# Antibody variants against ribosomal protein bL21

Target, bacterial large ribosomal subunit protein bL21: MSTYAIIKTGGKQVKVEVGQAIYVEKLDVEAGAEVTFNEVVLVGGETTKVGTPVVEGATVVGTVEKQGKQKKVVSYKYKPKKGSHRKQGHRQPYTKVVINAINA

Starting Fv, with heavy (HC) and light (LC) chains each numbered sequentially: VH: EVQLVQSGAEVKKPGASVKVSCKASGYTFTRYLMHWVRQAPGQGLEWIGYIVILNGKTTYARKFQGRVTMTADTSTSTVYMELSSLRSEDTAVYYCARGSPGGQGVLAYWGQGTLVTVSS VL: DVQVTQSPSSLSASVGDRVTITCRSSQSLQDDYDDNYLSWYLHKPGKAPQLLIYEASERASGVPDRFSGSGSGTDFTLTISSLQPEDFATYYCQQDRNLPTTFGQGTKVEIK

All complexes here are modelled, so every structure and binding outcome is a prediction rather than a measurement.

## HC Lys57Asp

With HC Lys57Asp in CDR-H2, computed binding goes up relative to the starting design. Lysine makes no stable target contact, and aspartate only grazes target Ile102. Elsewhere, HC Gln104 gains a hydrogen bond to target Asn100, so the benefit may be indirect. This design becomes the reference, the base for further mutations and comparisons.

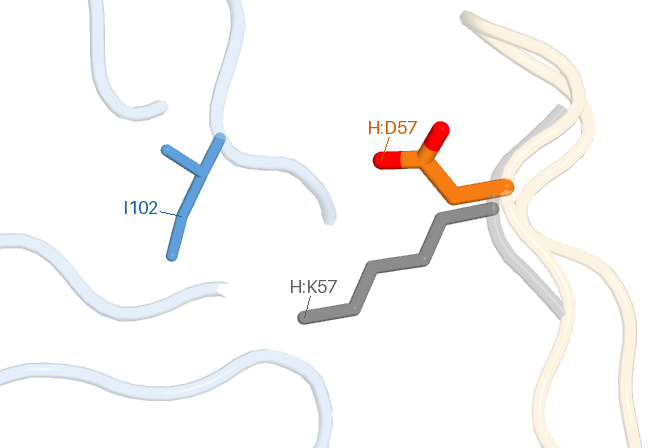
HC Lys57Asp near target Ile102, with the old binder laid onto the new pose (old side chain gray, new orange, target blue). Only one of the repeated predictions is pictured each time, with dashes for its possible hydrogen bonds; the description keeps to bonds found in a majority of the models.

## HC Leu33Trp

HC Leu33Trp in CDR-H1 gives a much poorer predicted binder. Leucine rests against target Val18, while tryptophan reaches both Val18 and Gly19. However, HC Tyr50 loses its packing and backbone hydrogen bond with Val18, and HC Val52 leaves target Ala101. The bulky indole probably displaces its neighbors, and the reference keeps leucine.

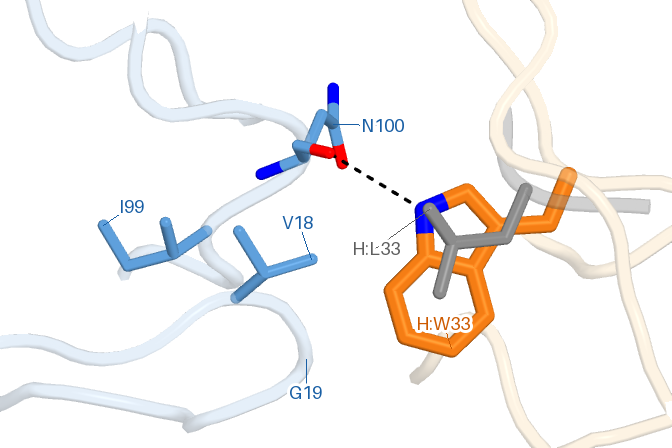
HC Leu33Trp with target Val18, Gly19, Ile99 and Asn100.

## HC Leu54Arg/Gln104Ser

HC Leu54Arg/Gln104Ser is predicted to impair binding. In CDR-H2, leucine's hydrophobic contacts with target Val61 and Ala101 give way to arginine lying against Glu34. In CDR-H3, serine loses glutamine's contacts with target Gly19, Val98 and Asn100 and merely brushes Glu65.

The pose shifts: HC Arg31 gains a salt bridge to target Glu30, but HC Leu33 and Tyr50 leave target Val18. Neither mutation can be blamed alone, and neither is kept.

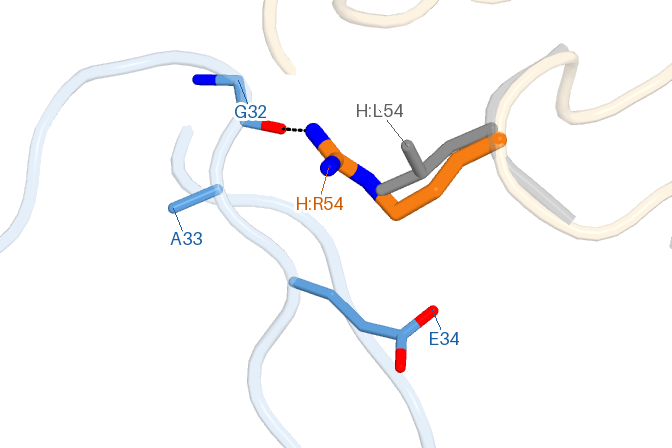
HC Leu54Arg near target Gly32, Ala33 and Glu34, with the old binder laid onto the new pose.

## LC Tyr37Leu

Computed binding goes down sharply with LC Tyr37Leu in CDR-L1. The tyrosine hydroxyl hydrogen-bonds to target Tyr23 and Lys96, which leucine's side chain cannot do. The design has no reliable modelled placement, so blaming those lost bonds is an inference. Tyrosine stays.

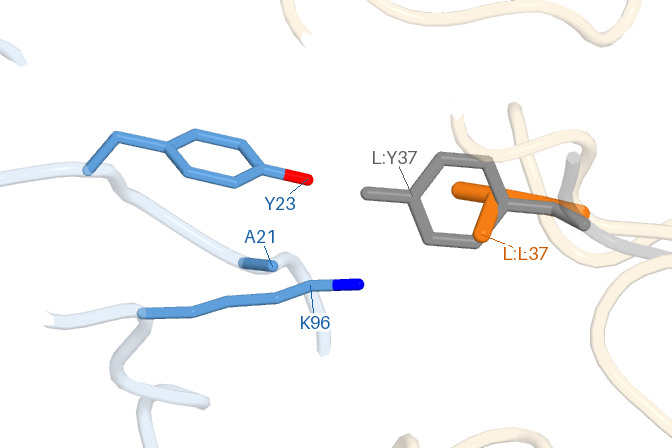
LC Tyr37Leu with target Ala21, Tyr23 and Lys96.

## HC Ile53Pro/LC Glu58Lys

The modelled interaction gets stronger with HC Ile53Pro/LC Glu58Lys. HC position 53, in CDR-H2, has no lasting target contact before or after. In CDR-L2, glutamate also has none, while the new lysine sits near the like charge of target Lys66. HC Tyr50 loses its hydrogen bond to the target Val18 backbone. These contacts do not explain the gain, and both mutations pass together into the reference.

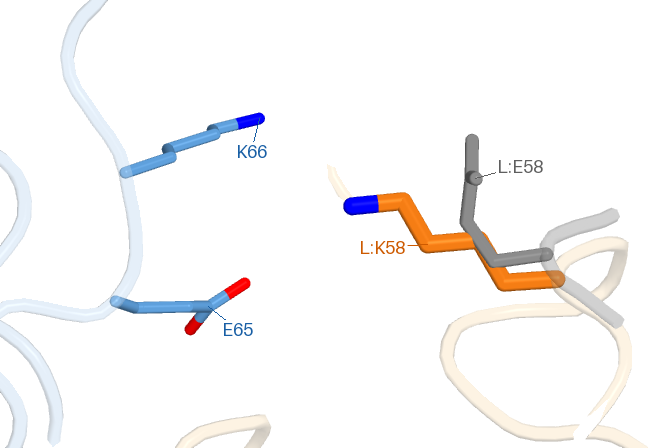
LC Glu58Lys beside target Glu65 and Lys66.

## HC Asn55Asp/Gly102Asp

HC Asn55Asp/Gly102Asp is predicted to impair binding severely. Asn55 in CDR-H2 hydrogen-bonds to target Asn103 and the Ile102 backbone, while Gly102 in CDR-H3 lightly contacts target Glu65. The new pose is uncertain. Removing an amide donor or bringing a negative charge near Glu65 could each be costly, and the pair is dropped.

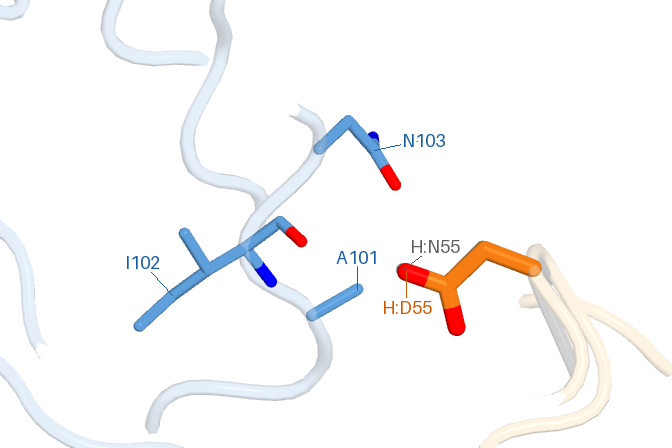
HC Asn55Asp near target Ala101, Ile102 and Asn103, with the variant laid onto the earlier pose.

## HC Gly103Phe/LC Tyr33Phe

Combining HC Gly103Phe/LC Tyr33Phe yields a far poorer predicted binder, with no dependable pose. Gly103 in CDR-H3 skims target Glu65 and Val98, where a ring may not fit. Tyr33 in CDR-L1 lies against target Tyr23, Gln70 and Tyr94 and hydrogen-bonds to Gln70, whereas phenylalanine has no hydroxyl to offer. The two effects cannot be separated, and the reference stands.

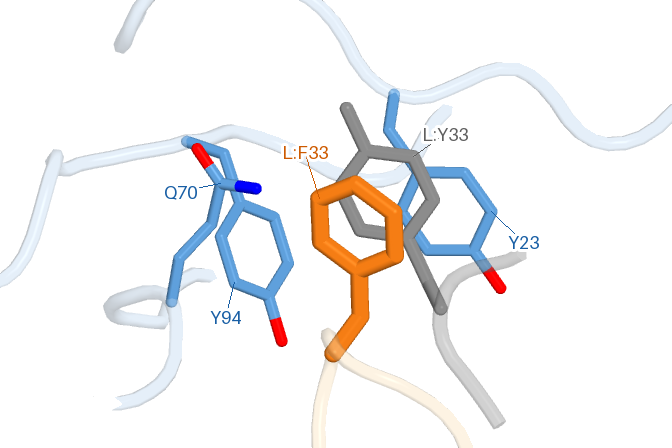
LC Tyr33Phe among target Tyr23, Gln70 and Tyr94.

## HC Gly105Leu

HC Gly105Leu in CDR-H3 is predicted to improve binding. Glycine has no consistent target contact, but leucine settles against target Gly19, whose lack of a side chain leaves the backbone accessible. LC Lys58 also gains a salt bridge to target Glu65. Both contacts plausibly help, and this design becomes the reference.

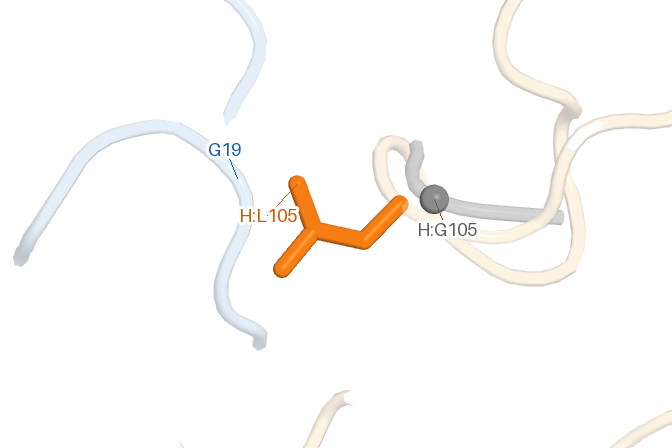
HC Gly105Leu beside target Gly19.

## HC Tyr50Val

Computed binding is about the same with HC Tyr50Val in CDR-H2. The smaller valine gives up tyrosine's contact with target Val18, while LC Asn98 gains a hydrogen bond to target Gln20, perhaps compensating. The reference retains tyrosine.

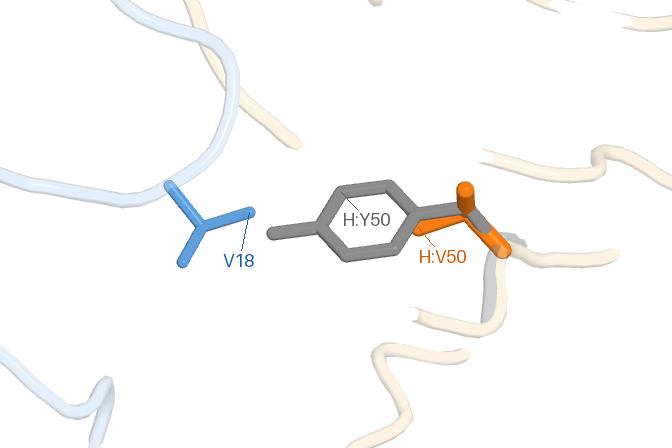
HC Tyr50Val beside target Val18.

## HC Asn55Ser/Gln104Ser

With HC Asn55Ser/Gln104Ser, the modelled interaction gets much weaker. At HC 55, hydrogen bonds to target Ile102 and Asn103 fade to marginal contact. At HC 104, packing against target Val98 and the bond to Asn100 are traded for a bond to the Gly19 backbone. HC Tyr50 regains its bond to target Val18. Serine is polar but seems too short to replace these amides, and the pair is not kept.

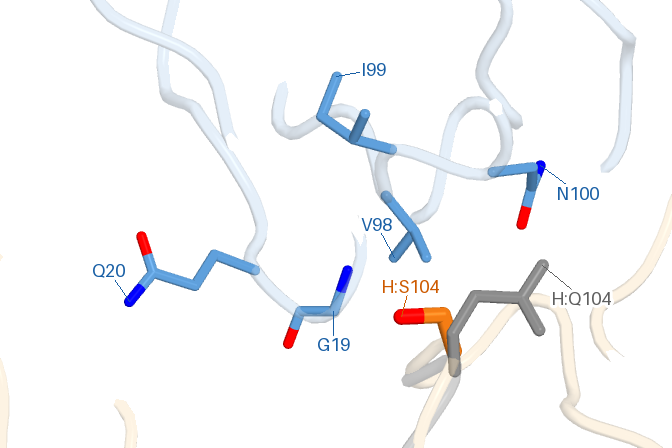
HC Gln104Ser with target Gly19, Gln20, Val98, Ile99 and Asn100.

## HC Leu105Ile

HC Leu105Ile sends computed binding steeply down. Leucine covers target Gly19, whereas the isoleucine design cannot be placed with confidence. The two residues are the same size, but isoleucine branches closer to the backbone, which may strain CDR-H3. Leucine remains.

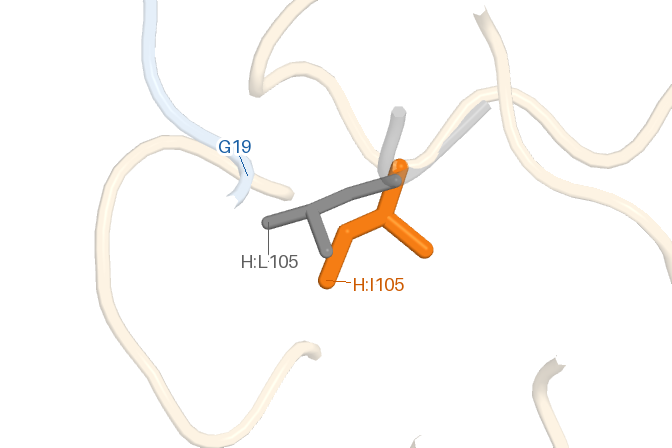
HC Leu105Ile near target Gly19, with the variant laid onto the earlier pose.

## HC Leu54Ile

HC Leu54Ile leaves predicted binding essentially unchanged. Leucine's packing against target Ala101 loosens to glancing contacts with Ala101 and Asn103, suggesting that this CDR-H2 site tolerates a different hydrophobic shape. The mutation is not carried forward.

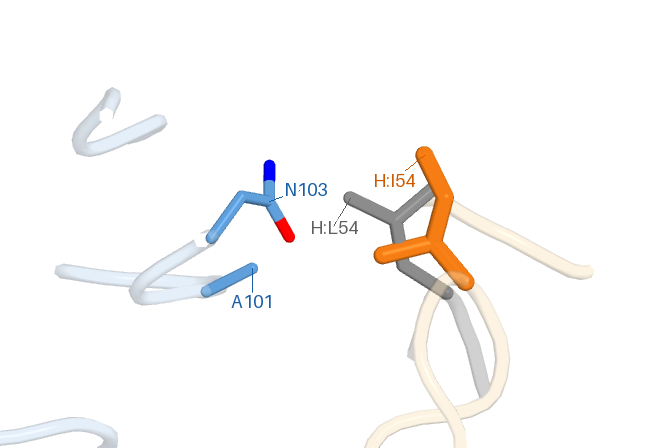
HC Leu54Ile with target Ala101 and Asn103.

## HC Gly102Arg

The modelled interaction holds roughly steady with HC Gly102Arg. Glycine only brushes target Glu65 and Val98, while arginine lies along Glu65, forming a salt bridge and a hydrogen bond to its backbone. However, LC Lys58 loses its own bridge to that glutamate, and HC Leu54 leaves target Ala101. Gains and losses appear to cancel, and the reference keeps glycine.

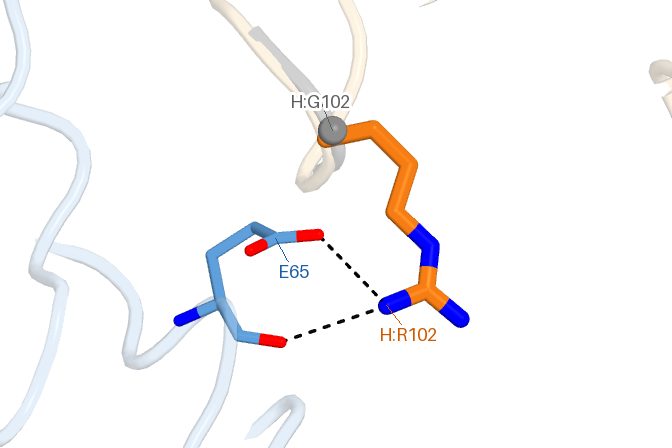
HC Gly102Arg beside target Glu65.

## LC Tyr33Val

The LC Tyr33Val design is a much poorer predicted binder. Valine still contacts target Tyr23 and Tyr94 but loses both the packing and the hydrogen bond with Gln70. Although HC Tyr50 recovers its bond to target Val18, the reach and hydroxyl of LC Tyr33 probably matter more. The reference is unchanged.

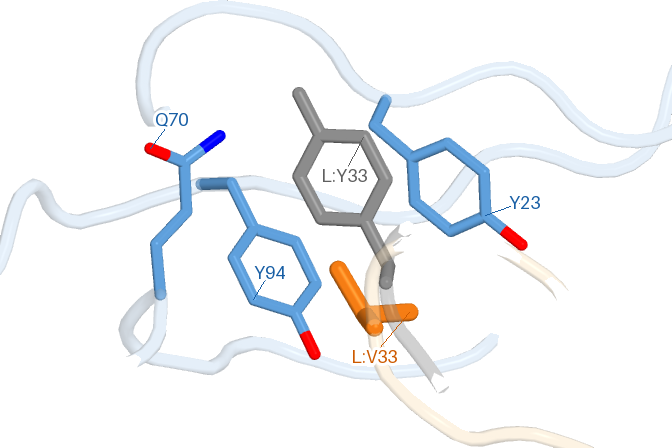
LC Tyr33Val among target Tyr23, Gln70 and Tyr94.

## HC Gln104Lys/LC Asp35Trp

HC Gln104Lys/LC Asp35Trp is predicted to impair binding greatly. Asp35 in CDR-L1 forms salt bridges with target Lys66 and Lys96 and a hydrogen bond to Tyr23, and tryptophan replaces its charge with bulk. At HC 104, lysine removes the amide that bonds to target Asn100. No trustworthy pose emerges, either change could be responsible, and both are discarded.

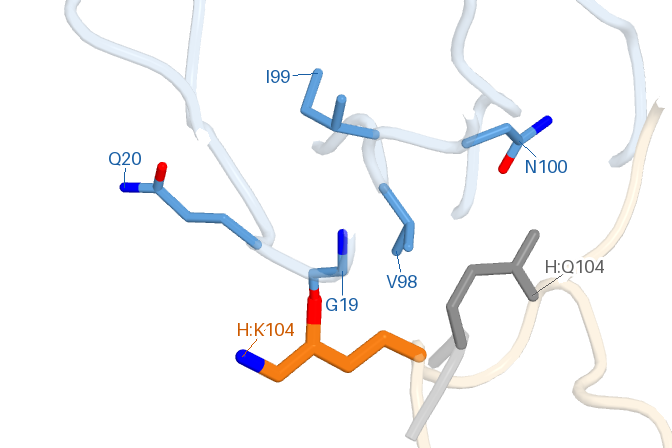
HC Gln104Lys with target Gly19, Gln20, Val98, Ile99 and Asn100.

## HC Arg31Lys/Asn55Tyr

Computed binding goes down with HC Arg31Lys/Asn55Tyr. In CDR-H1, lysine keeps arginine's charge but loses the salt bridge to target Glu34. At HC 55, tyrosine spreads over target Ala101, Ile102 and Asn103 without asparagine's hydrogen bonds. HC Tyr50 regains its bond to target Val18, but HC Leu54 loses target Ala101 and LC Tyr33 its bond to target Gln70. The lost polar contacts may outweigh the new packing, and neither mutation is kept.

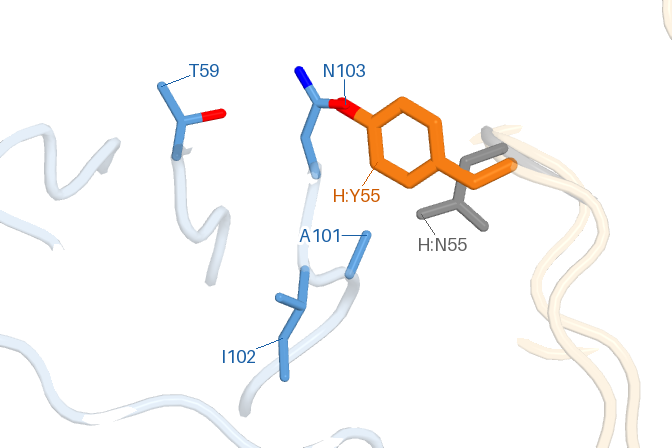
HC Asn55Tyr with target Thr59, Ala101, Ile102 and Asn103.

## HC Ile53Pro/Lys57Asp/Gly105Leu with LC Glu58Lys

The best design overall carries these four mutations and is a far better predicted binder than the start, with a confidently modelled interface.

Final sequence: VH: EVQLVQSGAEVKKPGASVKVSCKASGYTFTRYLMHWVRQAPGQGLEWIGYIVPLNGDTTYARKFQGRVTMTADTSTSTVYMELSSLRSEDTAVYYCARGSPGGQLVLAYWGQGTLVTVSS VL: DVQVTQSPSSLSASVGDRVTITCRSSQSLQDDYDDNYLSWYLHKPGKAPQLLIYEASKRASGVPDRFSGSGSGTDFTLTISSLQPEDFATYYCQQDRNLPTTFGQGTKVEIK

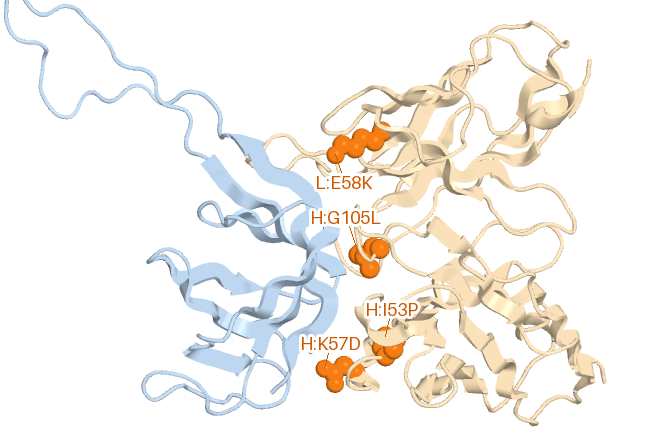
The final complex, with the target pale blue, the binder pale orange and side chains that differ from the start as orange spheres.

## What the predictions favor

On the light chain, the predictions favor acids and tyrosines in CDR-L1. LC Asp31, Tyr33, Asp35 and Tyr37 surround target Tyr23, while LC Asp34 pairs with target Lys71 and LC Asp35 with target Lys66 and Lys96.

On the heavy chain, they favor moderately sized hydrophobic residues: Leu33 against target Val18, Val52 and Leu54 against target Ala101, and Leu105 over target Gly19. They also favor amides at HC 55 and 104, facing the target strand from Asn100 to Asn103, and HC Arg31 opposite target Glu34, although that evidence comes from paired mutations. HC Asp57 and the HC Pro53/LC Lys58 pair help for less clear reasons, and HC 50, 54 and 102 tolerate some change.

The predictions argue against aliphatic replacements for LC Tyr33 or Tyr37, tryptophan at HC 33, isoleucine at HC 105, and exchanging established hydrogen bonds and salt bridges for bulk.